Our target is a DUF4280 domain-containing protein from an Acidobacteriota bacterium: MGNFLLNTGSIIMCPHGGLVSHSSTTWTTYRISGRPPMLQTDLYMVSGCPFPSPCTSVQWVTGSTMLVVKGIPVLTVASVGISSSASMIPNGPAIISSTQLGESEPDSFTSINE

We start from this 75-residue minibinder: SSIAEAKKVIAEAEALGLGGDDDPDMDDVEVLPNAKEKMAKQIAKNARKAIKKKNKPRSRRVIREGKKLLKKILA

Modelled complex:
Amino acid sequence: MGNFLLNTGSIIMCPHGGLVSHSSTTWTTYRISGRPPMLQTDLYMVSGCPFPSPCTSVQWVTGSTMLVVKGIPVLTVASVGISSSASMIPNGPAIISSTQLGESEPDSFTSINE
Amino acid sequence: SSIAEAKKVIAEAEALGLGGDDDPDMDDVEVLPNAKEKMAKQIAKNARKAIKKKNKPRSRRVIREGKKLLKKILA
Repeated sequence: MGNFLLNTGSIIMCPHGGLVSHSSTTWTTYRISGRPPMLQTDLYMVSGCPFPSPCTSVQWVTGSTMLVVKGIPVLTVASVGISSSASMIPNGPAIISSTQLGESEPDSFTSINE
Repeated sequence: SSIAEAKKVIAEAEALGLGGDDDPDMDDVEVLPNAKEKMAKQIAKNARKAIKKKNKPRSRRVIREGKKLLKKILA
């Protein structure tokens, strides 16, 4: 069993149901299932968190140990991300709900066993 | 070797009509040197699954992606 790579179609949430948005900070021509990759150092913001001190951002502690884009690890389903409030107080781990497509994962996919 | 196995399975998939157009533009992605054999194992595993699947367009995408990564390993 391998760990799926994340692309811009991946769904990531905070532990309280807030939705993580992704903004690329590195231009690349590499595509995973037709979409740009999610990289460890990209911008990840949380919106819609109902917690009293709501999650506003995610920072990724780990990325792929096998695949990099311009020296930056690609995120995988096994990557560890920390969802934090605006005061940078950790509120729990980022939750990866879908890896490469938002609805039903196709039976063809790219995965990396880490 | 895992790299030889990946080459064999990719060639098998292409012989079955799952090959697609090569995409020459993969300048930005690299497989880390200490992960080449492990990546090759994954490429072969994904390719075997694609050979078994009924959904040909998705299988072709898996083979195309595997072929691109294999080229990076071999470069």

The site consists of a short target strand, L67 to V69, with its flanking loops, the loop from W27 to R31, and the tail from E105 to E114. The binder lays its own strand alongside the target's, while its second and third helices face the tail. Every structure and binding effect that follows is computed, and none has been measured.

## Candidate 1: D28N+E65H

With D28N+E65H, predicted affinity falls below that of the starting design. The binder's loop residue D28 hydrogen-bonds to target T28; asparagine loses that bond but keeps the backbone link to target K70. In the third helix, H65 gains hydrogen bonds to target Y30 and F109, apparently without enough benefit. We keep the starting design.

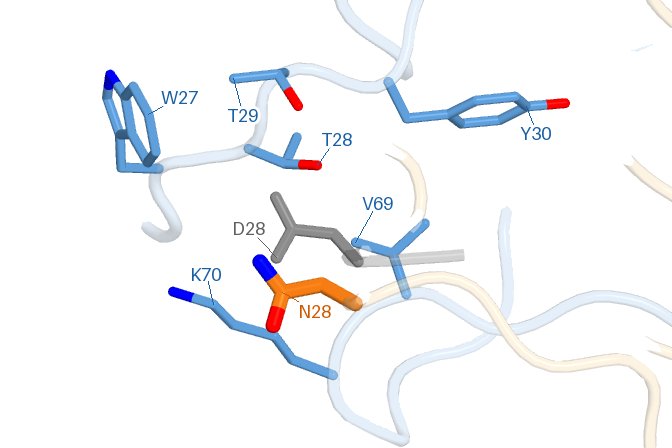
D28N near target T28 and K70, with the old side chain gray, the new one orange and target residues blue. Each close-up shows one of several predicted models, with close polar atoms joined by dashes; the text follows the consensus of the predictions, so the two can differ.

## Candidate 2: V31F+S59T

V31F+S59T ranks far lower, and the model cannot place the binder reliably. V31, on the binder's strand, only grazes target M66 and L67, and S59 in the third helix makes no lasting contact. Phenylalanine may be too bulky here, though we cannot separate the two substitutions.

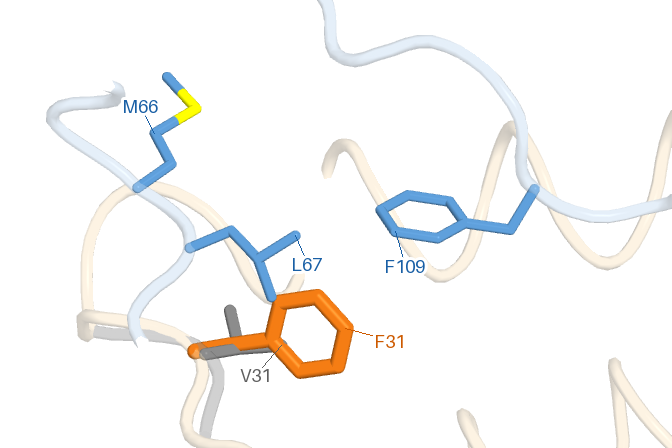
V31F beside target M66, L67 and F109.

## Candidate 3: V29I+E30Q+M39F

The modelled interface deteriorates with V29I+E30Q+M39F. On the binder's strand, Q30 preserves the backbone bond to target V68, but I29 loses target L67. In the second helix, F39 keeps target L67 and I112 while giving up M66. Thinner coverage of this hydrophobic patch is a plausible cause.

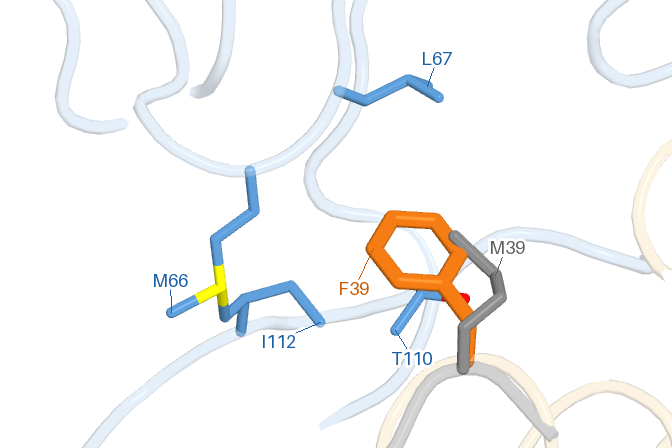
M39F near target M66, L67 and I112, with the old binder laid onto the new pose.

## Candidate 4: D25R

D25R raises predicted affinity. The binder's loop aspartate touches target T29 and hydrogen-bonds to it. Arginine stays against T29, bonds to it through its own backbone, and adds a backbone-to-backbone bond with target Y30. The gain therefore seems to come from how the loop sits, with no salt bridge involved. This becomes the running best.

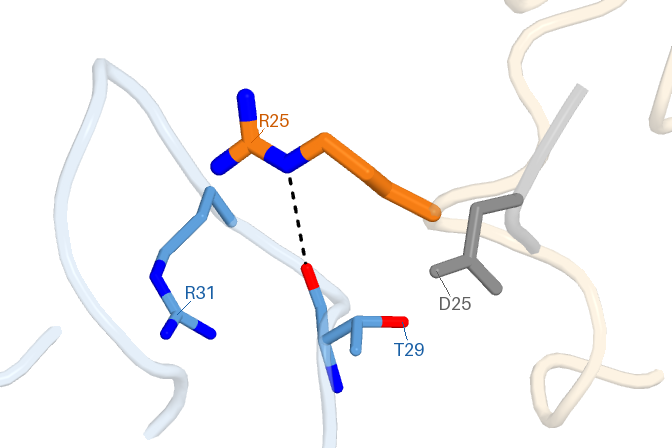
D25R beside target T29 and R31.

## Candidate 5: D28L+V31M

For D28L+V31M, predicted binding is sharply reduced, and no dependable placement emerges. Leucine cannot make the side-chain hydrogen bond from binder D28 to target T28, and methionine lengthens a strand residue that only brushes target M66. Either could be responsible.

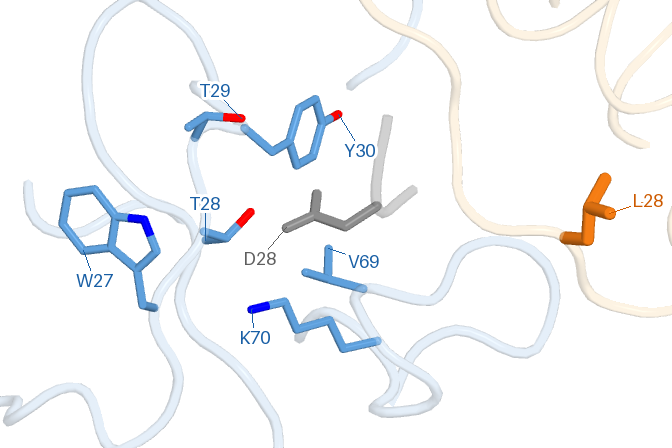
D28L near target T28 and K70, with the variant laid onto the earlier design's pose.

## Candidate 6: E30Y+L32H

E30Y+L32H gives much lower predicted affinity. Binder L32, just past the strand, nestles against target T65, M66 and V68; the more polar histidine holds only M66. The new binder tyrosine leans on target V68, and both positions retain their backbone bonds. The binder shifts, however, and its R25 and D28 lose their bonds to target Y30 and T28 respectively.

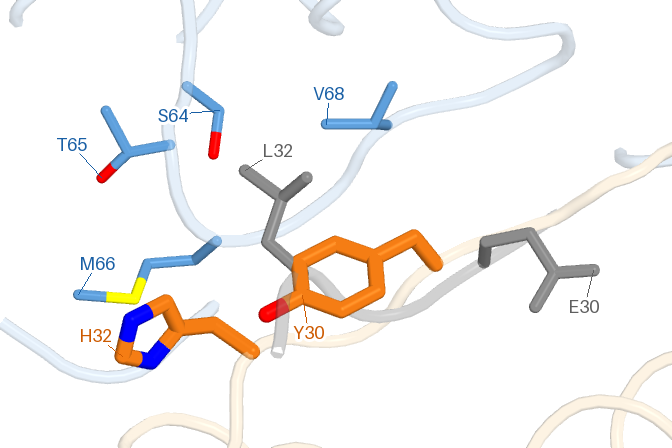
L32H and E30Y beside target T65, M66 and V68.

## Candidate 7: E30I+A35L

With E30I+A35L, the design ranks far lower and its docking becomes uncertain. Binder E30 pairs with target V68 through the backbone, which isoleucine could also do in principle. A35, in the second helix, sits against target M66, so leucine may crowd that spot.

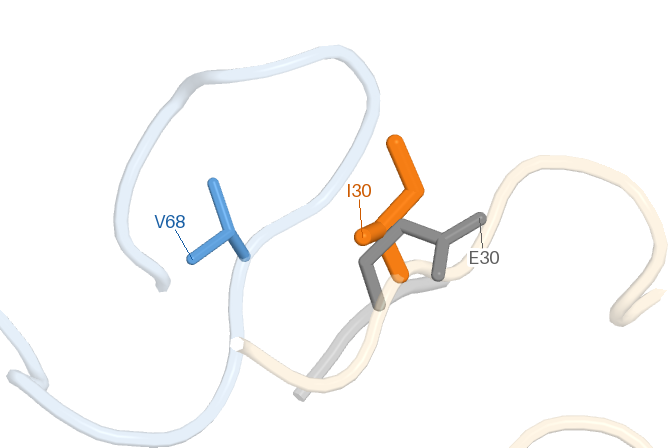
E30I beside target V68.

## Candidate 8: D28W

Predicted affinity falls with D28W. The tryptophan spreads over target W27, T28, T29 and K70 and hydrogen-bonds to T29. But the aspartate's bonds to target T28 and K70 disappear, as do the backbone bonds of binder R25. The loop's hydrogen-bond network appears to be worth more than the added surface.

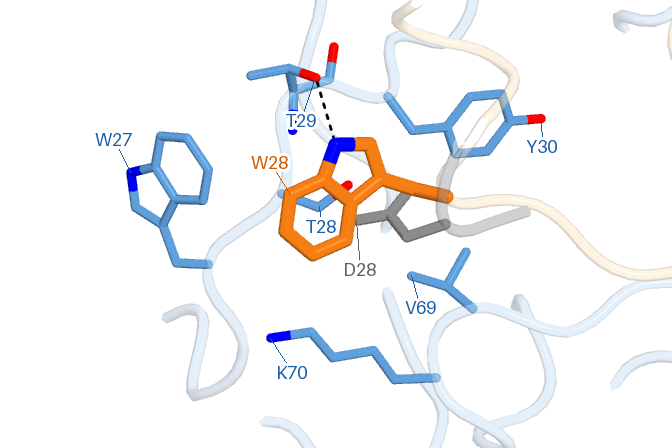
D28W among target W27, T28, T29 and K70.

## Candidate 9: R25D+V62T

R25D+V62T ranks below the running best. In the third helix, threonine rests on target S108 and F109, which valine only skims. Back as aspartate, binder position 25 loses its hold on target T29 and Y30. That reversal is the likelier culprit, given what D25R does alone.

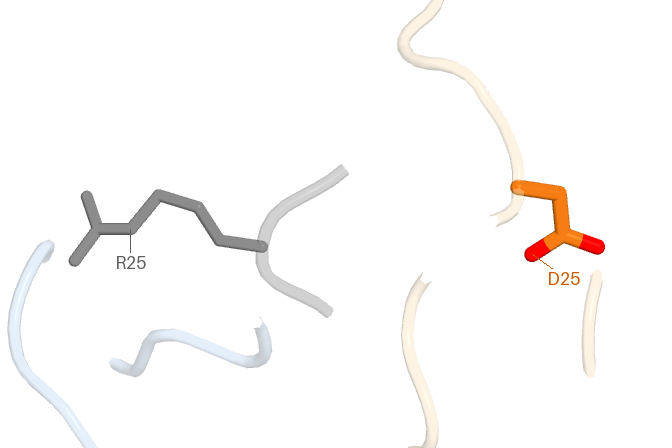
R25D, with the old binder laid onto the new pose and no target residue close enough to be drawn.

## Candidate 10: V29L+V62T

The modelled interface improves with V29L+V62T. Binder L29 meets the same target residues as valine, Y30 and L67, perhaps with a snugger fit. Binder T62 now lies against target D107 and hydrogen-bonds to its backbone, which valine's side chain cannot do. The second helix also gains contacts with target D107, F109 and I112. We cannot divide the credit, and both substitutions join the running best.

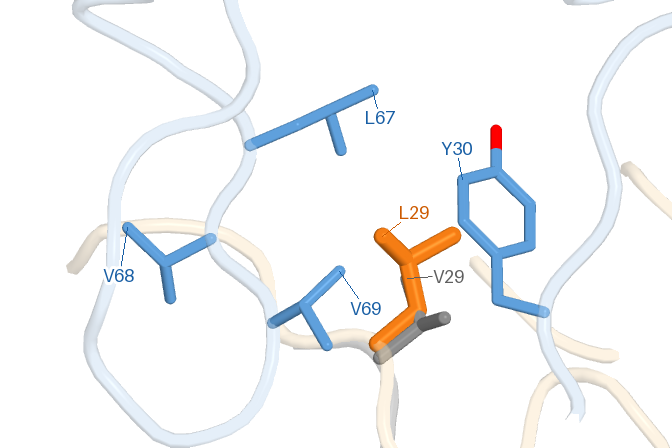
V29L beside target Y30, L67 and V69.

## Candidate 11: L32P+K49R

Predicted binding is reduced by L32P+K49R. Proline has no amide hydrogen to donate, and binder position 32 loses its backbone bond to target M66, along with its contact with T65. In the second helix, R49 lets go of target D107, and binder I43 and N46 also lose contacts with the tail.

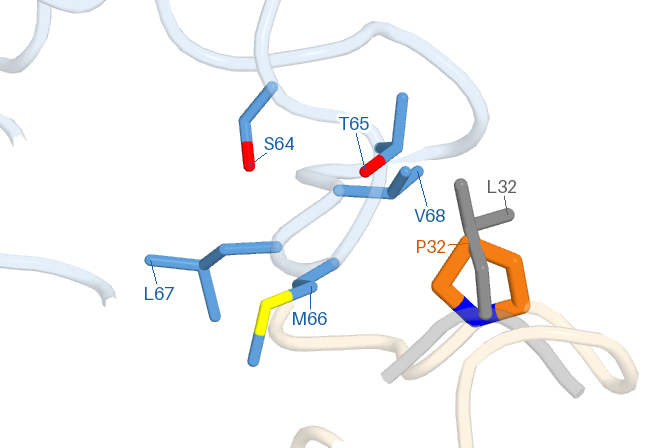
L32P beside target T65, M66 and V68.

## Candidate 12: D28N+T62H

Under D28N+T62H, predicted affinity drops steeply. This time binder N28 keeps the bond to target T28 but loses K70. Binder H62 gives up threonine's bond to target D107 and finds no stable partner, while I43 and N46 lose tail contacts. Two separate parts of the interface seem to loosen together.

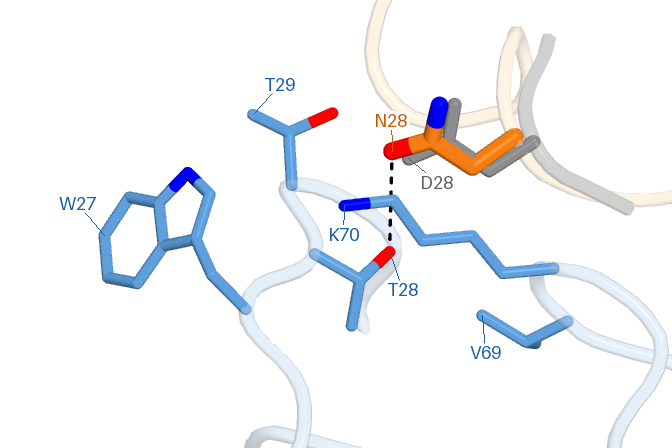
D28N near target T28 and K70.

## Candidate 13: N46K+A47V+K54G

N46K+A47V+K54G has higher predicted affinity. Binder N46, in the second helix, touches target D107 and F109 and bonds to the backbone of S108. Lysine keeps all of this, lies along S108 and reaches the backbone of S111, although binder Q42 loses its own bond there. A long, positive side chain plausibly suits this acidic tail and its carbonyls. Binder positions 47 and 54 make no lasting target contact before or after, but could act indirectly. All three are carried forward.

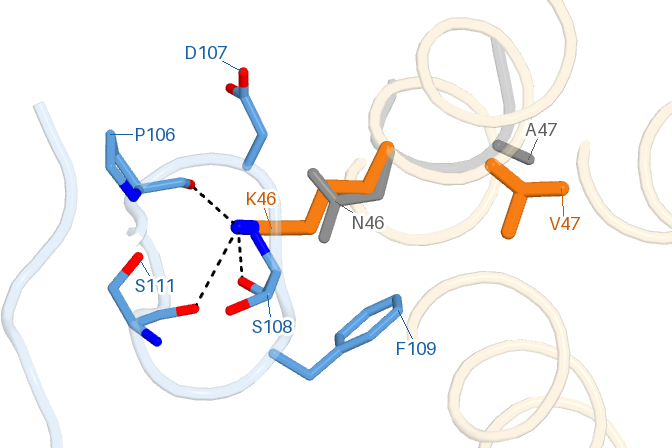
N46K and A47V near target D107, S108, F109 and S111.

## Candidate 14: E65H+L69V

The modelled interface deteriorates badly with E65H+L69V. Both positions in the binder's third helix start against target F109. H65 stays there and adds a hydrogen bond to target D107, but the shorter valine no longer reaches the target. Lost cover on F109 may contribute, though the contacts hardly explain so large a drop.

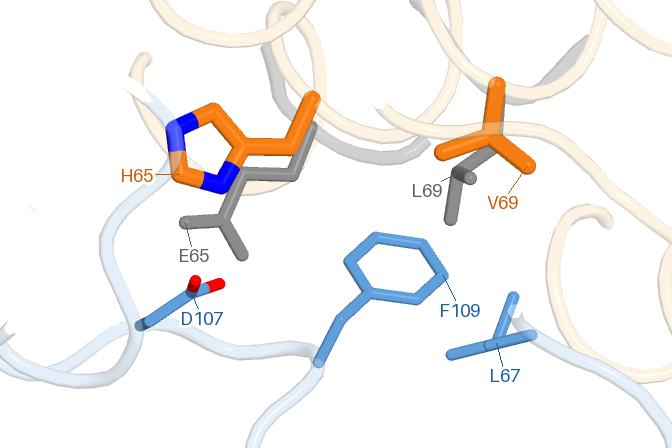
E65H and L69V near target L67, D107 and F109.

## Candidate 15: K38E+I43Y+K46M

Predicted affinity is far lower for K38E+I43Y+K46M, all in the second helix. Binder E38 loses target E114, as we might expect between like charges. Binder M46 cannot make lysine's bonds to the backbone of target S108 and S111, and retains only F109. Binder Y43 still meets that ring, but L69 no longer does. Removing two positive charges from beside an acidic tail is probably costly.

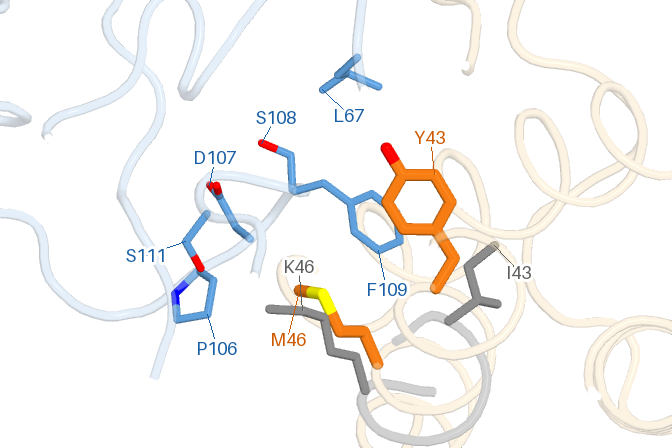
K46M and I43Y near target D107, S108, F109 and S111.

## Candidate 16: R25D+Q42H+T62V

R25D+Q42H+T62V ranks lower. Binder D25 bonds to target T29 but lacks the backbone link to Y30. In the second helix, H42 trades target N113 for F109, I112 and a bond to the backbone of S111, while binder K46 loses its bond there. Binder V62 moves from target F109 to S108. The blame may well be shared.

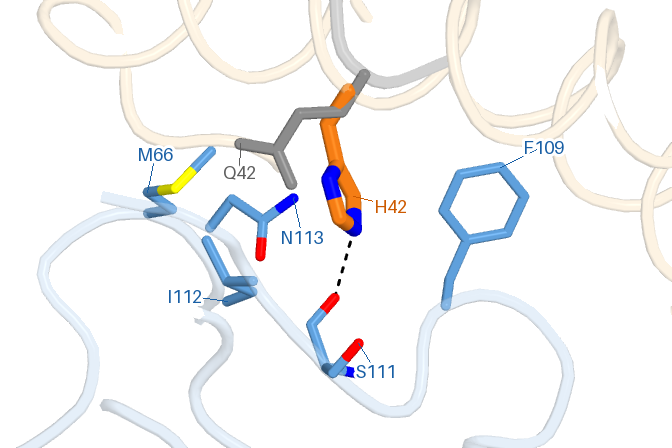
Q42H near target F109, S111, I112 and N113.

## Candidate 17: I43L+L69A

With I43L+L69A, predicted binding is reduced. Both new binder residues still touch target F109, and binder M26 and L29 join them as K46 loses that contact. Alanine offers less hydrophobic surface than leucine, so the ring may be less well seated, but the contacts give no clear answer.

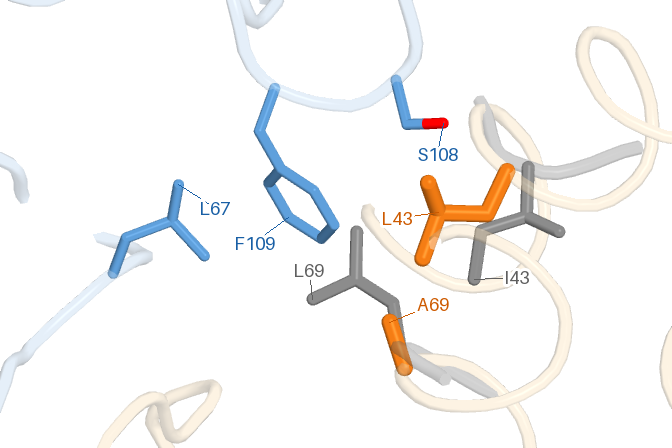
L69A and I43L around target L67, S108 and F109.

## Candidate 18: M39R

M39R makes predicted affinity fall sharply, and the model finds no convincing arrangement of the complex. Binder M39 lies against target M66 and L67. Arginine would put a charge into that hydrophobic patch, which is the likely difficulty.

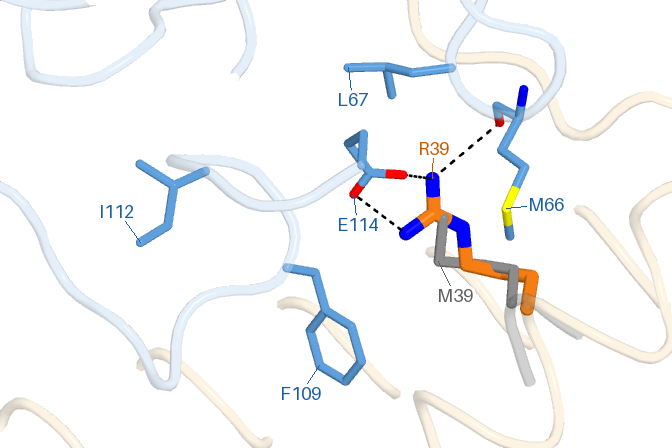
M39R near target M66, L67, F109 and I112.

## What this target wants

Candidate 13 is the overall best, carrying D25R+V29L+N46K+A47V+K54G+V62T. It ranks far above the starting design, with a confidently modelled interface: SSIAEAKKVIAEAEALGLGGDDDPRMDDLEVLPNAKEKMAKQIAKKVRKAIKKGNKPRSRRTIREGKKLLKKILA

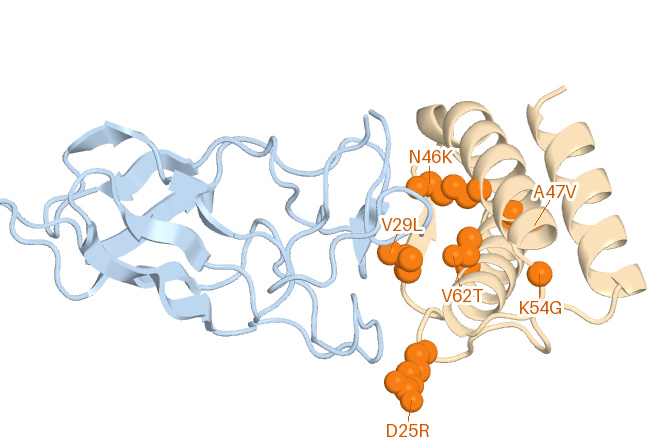
The final complex, with the target pale blue, the binder pale orange and side chains that differ from the start as orange spheres.

The predictions favor a binder that pairs with the target's backbone, through binder positions 28, 30 and 32 opposite target K70, V68 and M66. In the binder's loop, they prefer arginine to aspartate at 25, against target T29 and Y30. At 28 they prefer aspartate, which bonds to target T28.

Around target M66 and L67, they favor hydrophobic binder side chains: leucine at 29 and 32, a small alanine at 35 and methionine at 39. Target F109 is best served by binder I43 and L69, with T62 and E65 alongside. Along the acidic tail, the preferred binder residues are long hydrogen-bond donors: K38 at target E114, Q42 at N113, K46 at S108 and S111, and K53 in a salt bridge with D107.

The clearest things to avoid in the binder are arginine at 39 and tryptophan at 28. Extra bulk at 31 or 35, histidine or proline at 32, a shorter residue at 69, and loss of the lysines at 38 and 46 also accompany lower predicted affinity, although each appears only in combination with other substitutions.